Tuning a minibinder against a DUF4160 domain

How can a binder cover an oily patch while accommodating the charged and polar groups around it? This site on a DUF4160 domain-containing protein from Anaerobiospirillum poses that problem: leucine, alanine and isoleucine line a helix, with arginine, aspartate and loop backbone nearby. A 94-residue minibinder meets the site with its second and third helices. All structures and binding effects here are computed predictions, not experimental findings.

Target sequence: MQVETAPKADKVGKDGRVPVSFFYGLIVYMYLEDEMVPPHIHVQYLDQEACLDFDGNLLEGEIDRDAQLLAAAWCLIHCNELDANWKLCQQNLMPFQIDPLR

Starting binder: SIEEQKKETKKDLKKYKKKIKDNKESIENFFIERGQYLFLKVVQNFGEYLTKKIEDALKKVESDDEEDLIRAQQVVLSAQNFFGMVDYLMKYFQ

Predicted structure:
């Protein structure tokens, strides 16, 4: 799978994923109609890919430890926006962009 | 009780402004002592951002515009989330 850039967040990717944020070299994606539980994000960092819950716990894949912690910090700051985006994705509606980690 | 919400929000904003100020050195030293300079930068950047947002919200919380109250309440929530994030990182690196 090719690396996709975060700046094109208003388009659904070829595999149904939607980029919702980009920071510190991480690209955060959410999938439309994702049936996996619990609520989660997908993160790409370098050649790594991982699935994290909204507390930043690793669910699938592998990712650099610092990148995982950056994603966890971002999740904690933006938890209400993530909850809203999750509901949109469950309804096959476009999630909105979330501010990056500063 | 919008007036009570304004008073409570103002009290919370002042509380978090003081909490950020009072804990800044201790939090920064925690990360410095452990060589965690990436997360020191994250905490410093967001702490400065929050201090600015709190000061702006304090200026506007007494206005007649109810949108100013809503925005101030969102700043209080952001401050709560910031300290939750800091606590998470400090527990991880302890």
């Amino acid at each position: 799978m090719q690396v996709e850039t975060a700046p094109k967040a208003d388009k659904v990717g070829k595999d149904g994923r939607v980029p919702v944020s980009f920071f510190y070299g991480l690209i955060v994606y959410m999938y439309l109609e994702d049936e996996m539980v619990p609520p989660h994000i997908h993160v790409q960092y370098l050649d790594q890919e991982a699935c994290l819950d909204f507390d930043g716990n690793l669910l699938e894949g592998e990712i650099d430890r610092d990148a995982q912690l950056l994603a966890a910090a971002w999740c904690l700051i933006h938890c209400n926006e993530l909850d809203a985006n999750w509901k949109l994705c469950q309804q096959n509606l476009m999630p909105f962009q979330i501010d990056p980690l500063r | 009780s919008i007036e009570e919400q304004k008073k409570e929000t103002k009290k919370d904003l002042k509380k978090y402004k003081k909490k950020i100020k009072d804990n800044k050195e201790s939090i920064e030293n925690f990360f410095i002592e452990r060589g965690q300079y990436l997360f020191l930068k994250v905490v410093q950047n967001f702490g400065e951002y929050l201090t600015k947002k709190i000061e702006d919200a304090l200026k506007k919380v007494e206005s007649d515009d109810e949108e100013d109250l809503i925005r101030a309440q969102q700043v209080v929530l952001s401050a709560q989330n910031f300290f939750g994030m800091v606590d998470y990182l400090m527990k991880y690196f302890q």

Each step makes one or two mutations in the template, which is the best binder so far.

1. How does predicted affinity respond to changing phenylalanine 93 to leucine? It falls sharply. Both side chains reach target Leu69 from helix 3, so the contacts alone do not explain the loss, though the smaller leucine may cover that surface less fully.

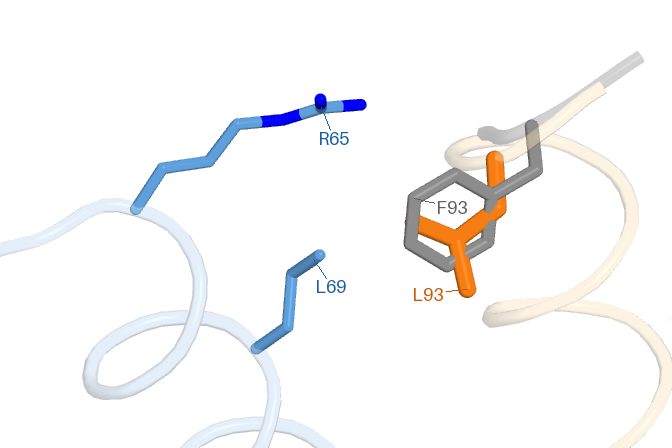
Phenylalanine 93 to leucine beside target Arg65 and Leu69, with the old side chain gray, the new one orange and target residues blue. The close-ups each come from a single predicted structure, whose polar contacts are dashed; the text counts only contacts that most of the models share.

2. Should we worry about changing phenylalanine 39 to alanine and tyrosine 49 to arginine? Yes, binding is predicted to worsen greatly. On helix 2 of the template, Phe39 lies against target Asp66, Leu69 and Leu70, and Tyr49 against target Arg102. The variant cannot be placed reliably. Lost nonpolar surface and repulsion between arginines are both plausible causes.

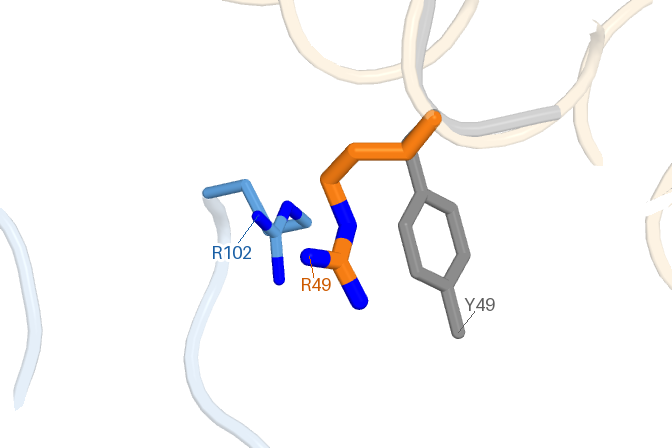
Tyrosine 49 to arginine near target Arg102, with the variant laid onto the template's pose.

3. Does changing phenylalanine 39 to isoleucine tighten the hold on the target? Seemingly not; the modelled grip loosens greatly. No dependable binding geometry emerges to replace the ring's contacts with target Asp66, Leu69 and Leu70. Being hydrophobic is apparently not enough here, and shape may matter too.

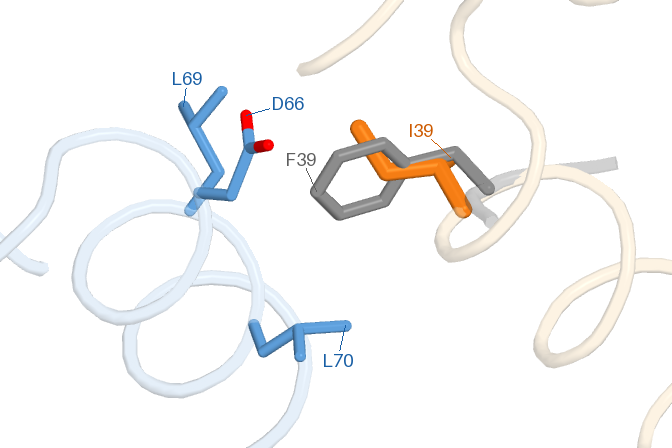
Phenylalanine 39 to isoleucine beside target Asp66, Leu69 and Leu70.

4. Would a variant changing leucine 38 to methionine bind better or worse than the template? Much worse; predicted binding drops. From helix 2, leucine touches target Tyr24, Asp66 and Leu70, whereas methionine keeps only Leu70. Its flexible, unbranched chain may fill this space poorly.

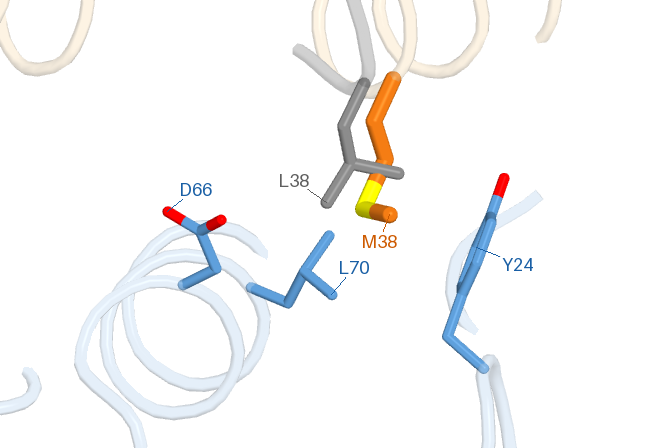
Leucine 38 to methionine beside target Tyr24, Asp66 and Leu70.

5. Does changing asparagine 45 to glutamate make a weaker or stronger partner? Far weaker, the prediction suggests. This helix 2 asparagine rests against target Arg102 and hydrogen-bonds to its backbone, while the variant's placement is uncertain. Glutamate's side chain cannot donate a hydrogen bond, which may be what the position needs.

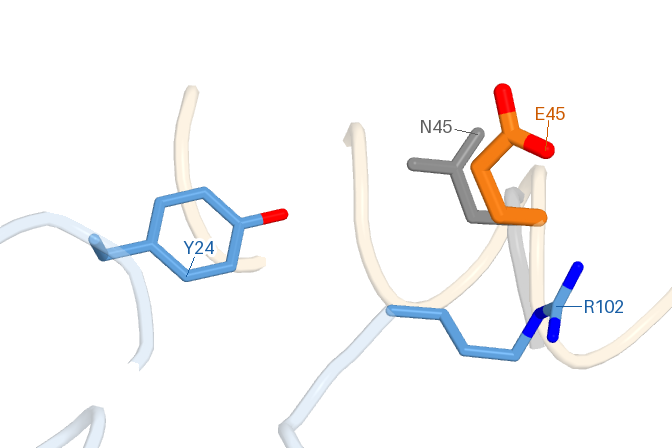
Asparagine 45 to glutamate near target Tyr24 and Arg102, with the variant overlaid on the template's pose.

6. Does binding rise after changing asparagine 81 to phenylalanine? No, it is predicted to fall steeply. On helix 3, asparagine touches target Ile77 and hydrogen-bonds to its backbone. A phenyl ring cannot make that bond and may crowd the site, although the variant gives no trustworthy pose to confirm this.

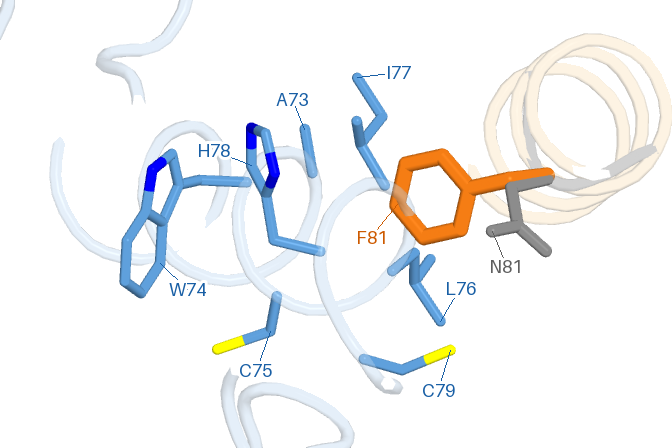
Asparagine 81 to phenylalanine beside target Ala73 through Cys79, with the variant overlaid on the template's pose.

7. What happens to predicted affinity on changing glycine 84 to arginine? It rises, and Arg84 joins the template. Either residue only grazes target Leu76, so direct contacts do not explain the gain. Replacing a flexible glycine may steady helix 3.

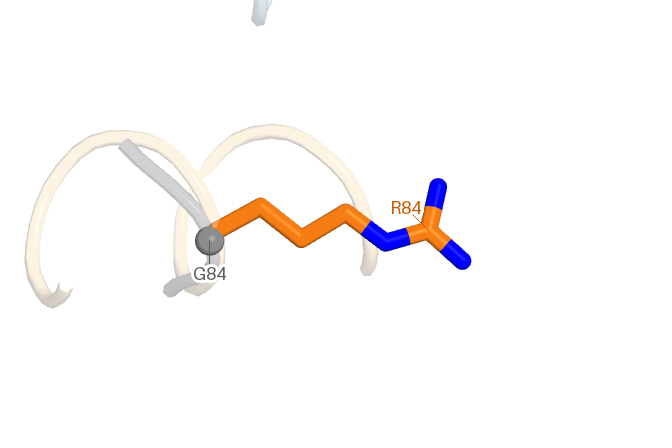
Glycine 84 to arginine, with no target residue close enough to draw.

8. Is there cause for concern in changing phenylalanine 39 to tyrosine and phenylalanine 82 to valine? Yes, computed binding is much worse. Tyr39 hydrogen-bonds to the backbone of target Asp66 and still meets target Leu69 and Leu70, while position 82 on helix 3 only brushes target Ile77 either way. Binder Phe46 gains contact with target Leu101 and Arg102, but binder Leu38 loses target Asp66 and binder Met85 loses target Leu76. The interface seems to shift, and neither mutation can be blamed alone.

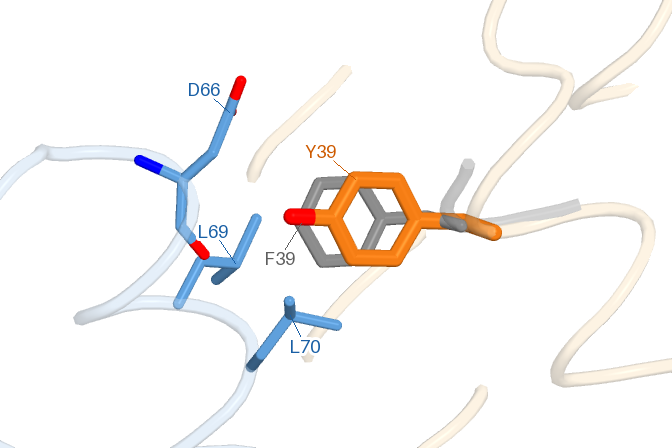
Phenylalanine 39 to tyrosine beside target Asp66, Leu69 and Leu70.

9. Does the binder hold on more tightly after changing tyrosine 92 to glutamate? Seemingly yes, by prediction, and Glu92 is carried forward. The helix 3 tyrosine leans on target Arg65 and Leu69. Glutamate keeps the leucine contact and forms a salt bridge with the arginine, probably suiting this charged edge better.

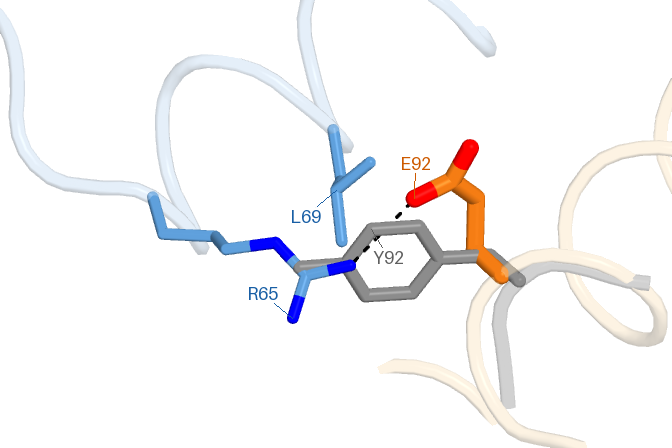
Tyrosine 92 to glutamate beside target Arg65 and Leu69.

10. Is binding better or worse after changing valine 42 to isoleucine and glutamine 80 to arginine? Worse; predicted binding drops. Position 42 on helix 2 still meets target Tyr24 and Leu101, and position 80 on helix 3 has no lasting contact either way. Binder Leu38 and Phe39 lose target Asp66, and binder Met85 loses target Leu76. Extra bulk at 42 might displace them, but this step cannot separate the mutations.

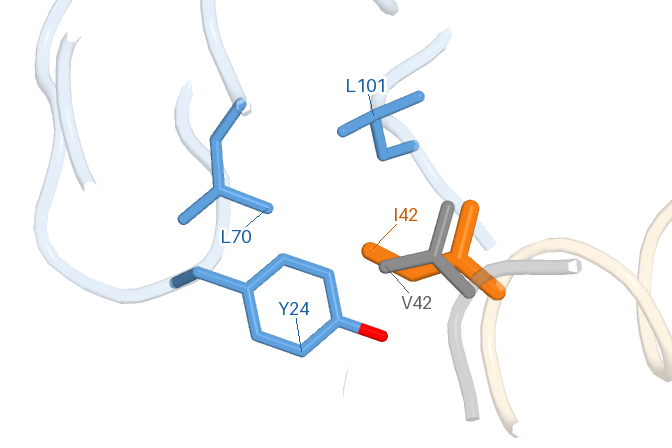
Valine 42 to isoleucine among target Tyr24, Leu70 and Leu101.

11. Is the binder a weaker or stronger partner after changing leucine 38 to arginine? Much weaker, it appears from the model. Arginine keeps target Tyr24 and Leu70 but loses target Asp66 despite their opposite charges, and binder Met85 parts from target Leu76. Placing a charge against this largely nonpolar surface is probably costly.

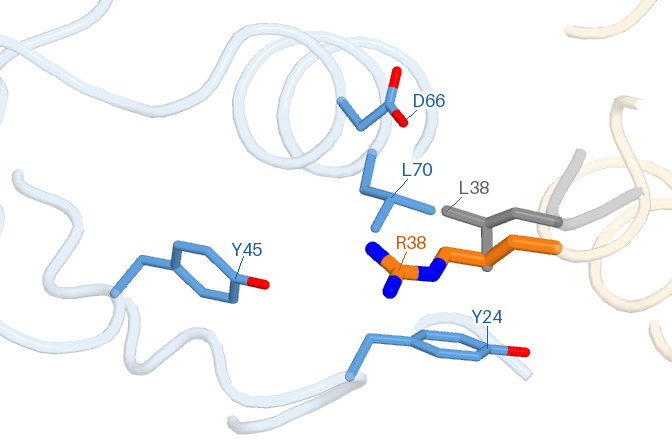
Leucine 38 to arginine among target Tyr24, Tyr45, Asp66 and Leu70.

12. Will binding rise on changing asparagine 45 to histidine and phenylalanine 46 to glutamine? No, the prediction is a large fall. His45 retains the backbone hydrogen bond to target Arg102. Its helix 2 neighbour Gln46 keeps the ring's contacts with target Ile77 and Arg102 and also bonds to that backbone. Binder Met85 loses target Leu76, but the contacts do not readily explain so large a drop.

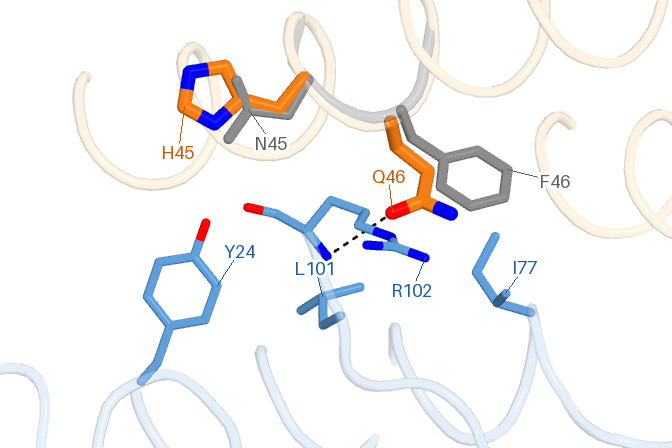
Asparagine 45 to histidine and phenylalanine 46 to glutamine near target Tyr24, Ile77, Leu101 and Arg102.

13. How does changing phenylalanine 93 to tyrosine affect predicted affinity? It falls a long way. Tyrosine stays on target Leu69 and adds a hydrogen bond to target Asp66, which binder Leu38 no longer touches. The new bond may not repay the cost of stripping water from the hydroxyl and disturbing nearby packing.

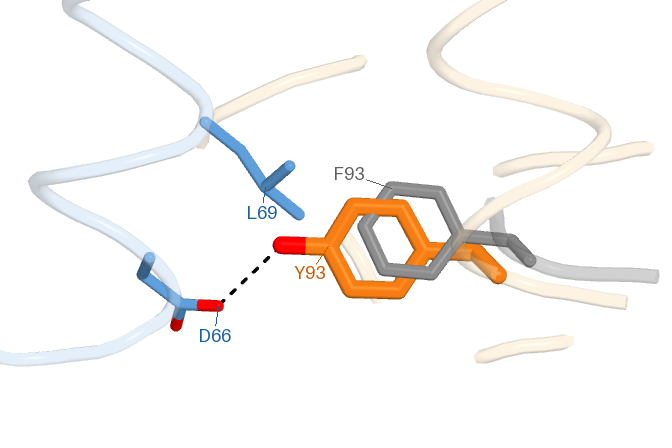
Phenylalanine 93 to tyrosine beside target Asp66 and Leu69.

14. Should changing asparagine 45 to glutamate and glutamate 92 to tyrosine worry us? Yes, binding is expected to suffer badly. The backbone bond to target Arg102 and the salt bridge to target Arg65 vanish, and neither new residue stays in contact with the target. Binder Leu38 also loses target Asp66. Steps 5 and 9 suggest that both mutations contribute.

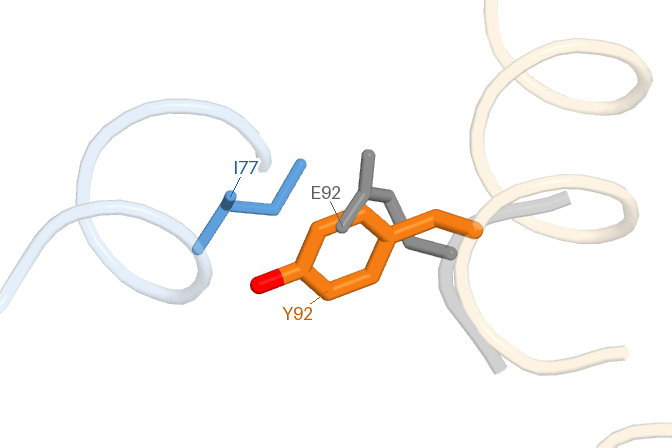
Glutamate 92 to tyrosine with target Ile77, showing the old binder laid onto the new pose.

15. Does changing tyrosine 49 to phenylalanine give a tighter grip? Seemingly not; the predicted grip stays similar, and the template keeps tyrosine. Both rings rest on target Arg102, suggesting that the hydroxyl adds little in this template.

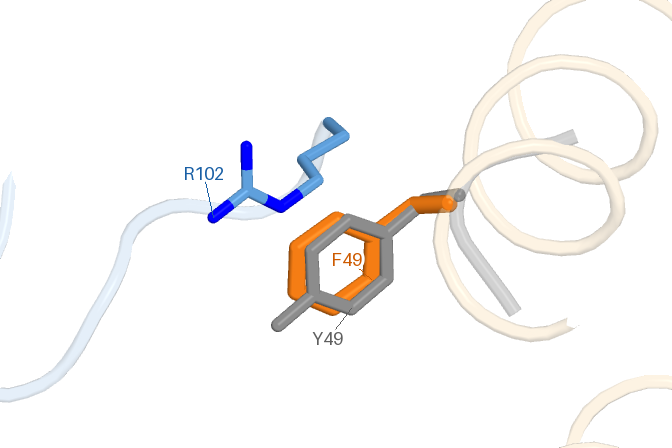
Tyrosine 49 to phenylalanine beside target Arg102.

16. Would changing phenylalanine 46 to glutamate and glutamate 92 to glutamine give a better or worse binder? Better; predicted binding improves, and both mutations enter the template. Glu46 keeps target Ile77 and Arg102, adds target Leu101 and hydrogen-bonds to the Arg102 backbone. Binder Tyr49 now bonds to that arginine too. Gln92 stays on target Leu69 and trades the salt bridge with target Arg65 for a hydrogen bond. The richer polar network may help, but neither mutation is tested alone.

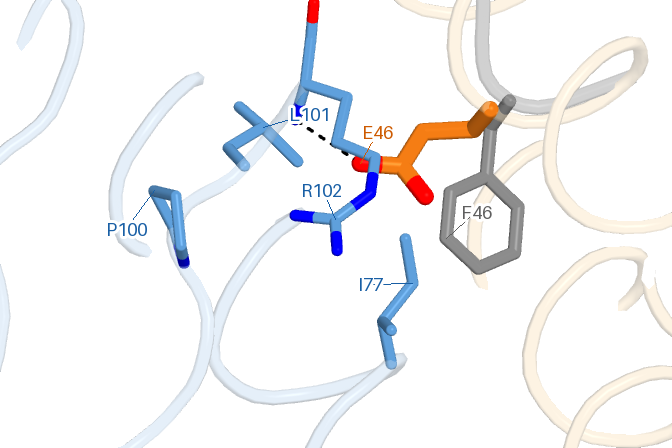
Phenylalanine 46 to glutamate among target Ile77, Pro100, Leu101 and Arg102.

17. Does changing threonine 9 to isoleucine and glutamate 55 to aspartate weaken or strengthen predicted binding? Apparently neither, so the template stands. These positions, on helices 1 and 2 respectively, make no persistent contact with the target before or after.

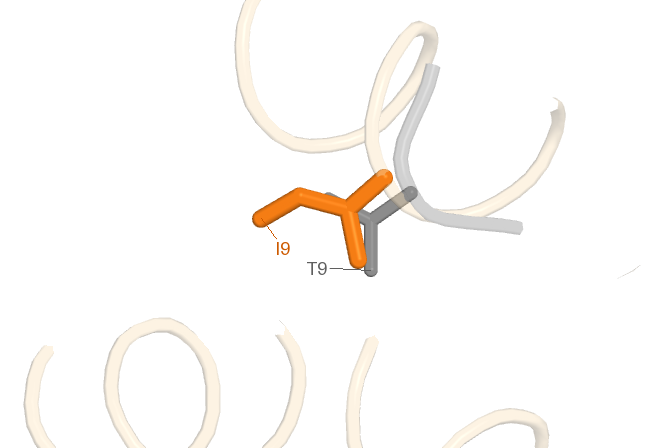
Threonine 9 to isoleucine, with no target residue near enough to show.

18. Does binding rise on changing leucine 38 to isoleucine and phenylalanine 39 to leucine? No, it is predicted to stay flat, and neither is kept. Ile38 retains target Tyr24 and Leu70 but loses target Asp66. Leu39 gives up the ring's packing and merely skims target Leu70, while binder Glu46 loses target Leu101. The contacts do not explain why this pair is tolerated when earlier mutations here are not.

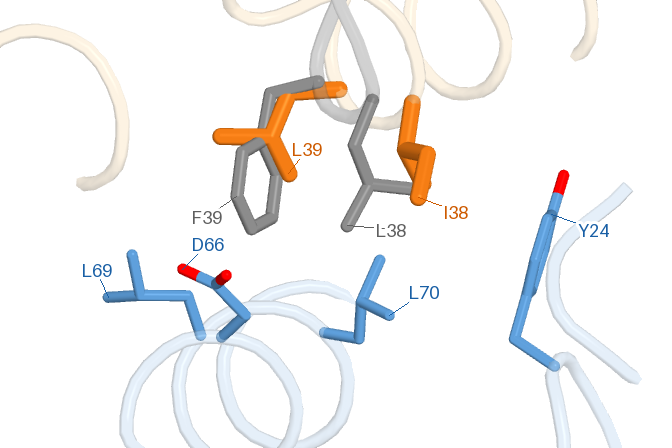
Leucine 38 to isoleucine and phenylalanine 39 to leucine near target Tyr24, Asp66, Leu69 and Leu70.

19. What does changing glutamate 48 to lysine do to predicted affinity? It holds steady, and the template is unchanged. Neither side chain on helix 2 engages the target consistently, which probably explains why reversing the charge matters so little.

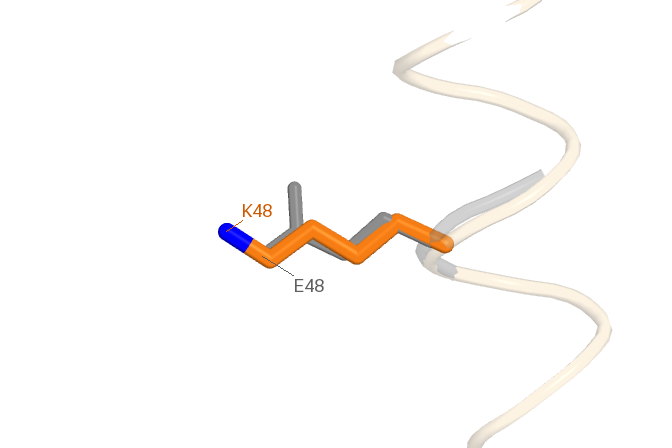
Glutamate 48 to lysine, with no target residue within drawing range.

The best design comes from step 16 and is predicted to bind far better than the start, with a confidently modelled interface. Its net mutations are phenylalanine 46 to glutamate, glycine 84 to arginine and tyrosine 92 to glutamine.

Final binder: SIEEQKKETKKDLKKYKKKIKDNKESIENFFIERGQYLFLKVVQNEGEYLTKKIEDALKKVESDDEEDLIRAQQVVLSAQNFFRMVDYLMKQFQ

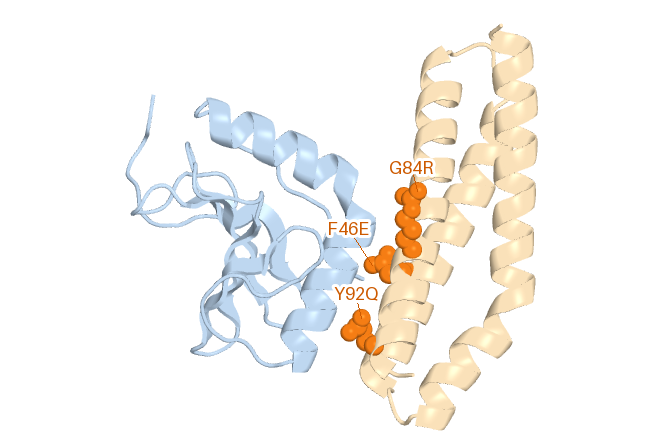
The final complex, with the target pale blue, the binder pale orange and side chains that differ from the start as orange spheres.

For this target, the predictions favor a nonpolar centre with well-placed polar groups around it. Binder Leu38, Phe39, Val42 and Phe93 cover target Tyr24, Leu69, Leu70 and Leu101. Binder Met85 and Tyr88, never varied here, extend the packing along the target helix.

At the edges, they favor binder Asn45 and Asn81 for bonding to the target backbone, and a ring at 49 against target Arg102. Glutamate at 92 suits target Arg65, and the combination of Glu46 with Gln92 does better still. Arginine is preferred to glycine at 84, despite scant contact.

The changes to avoid on the binder are methionine or arginine at 38, isoleucine at 39, glutamate at 45, phenylalanine at 81, and leucine or tyrosine at 93. An added hydrogen bond is no guarantee of better predicted binding, especially when packing is lost elsewhere.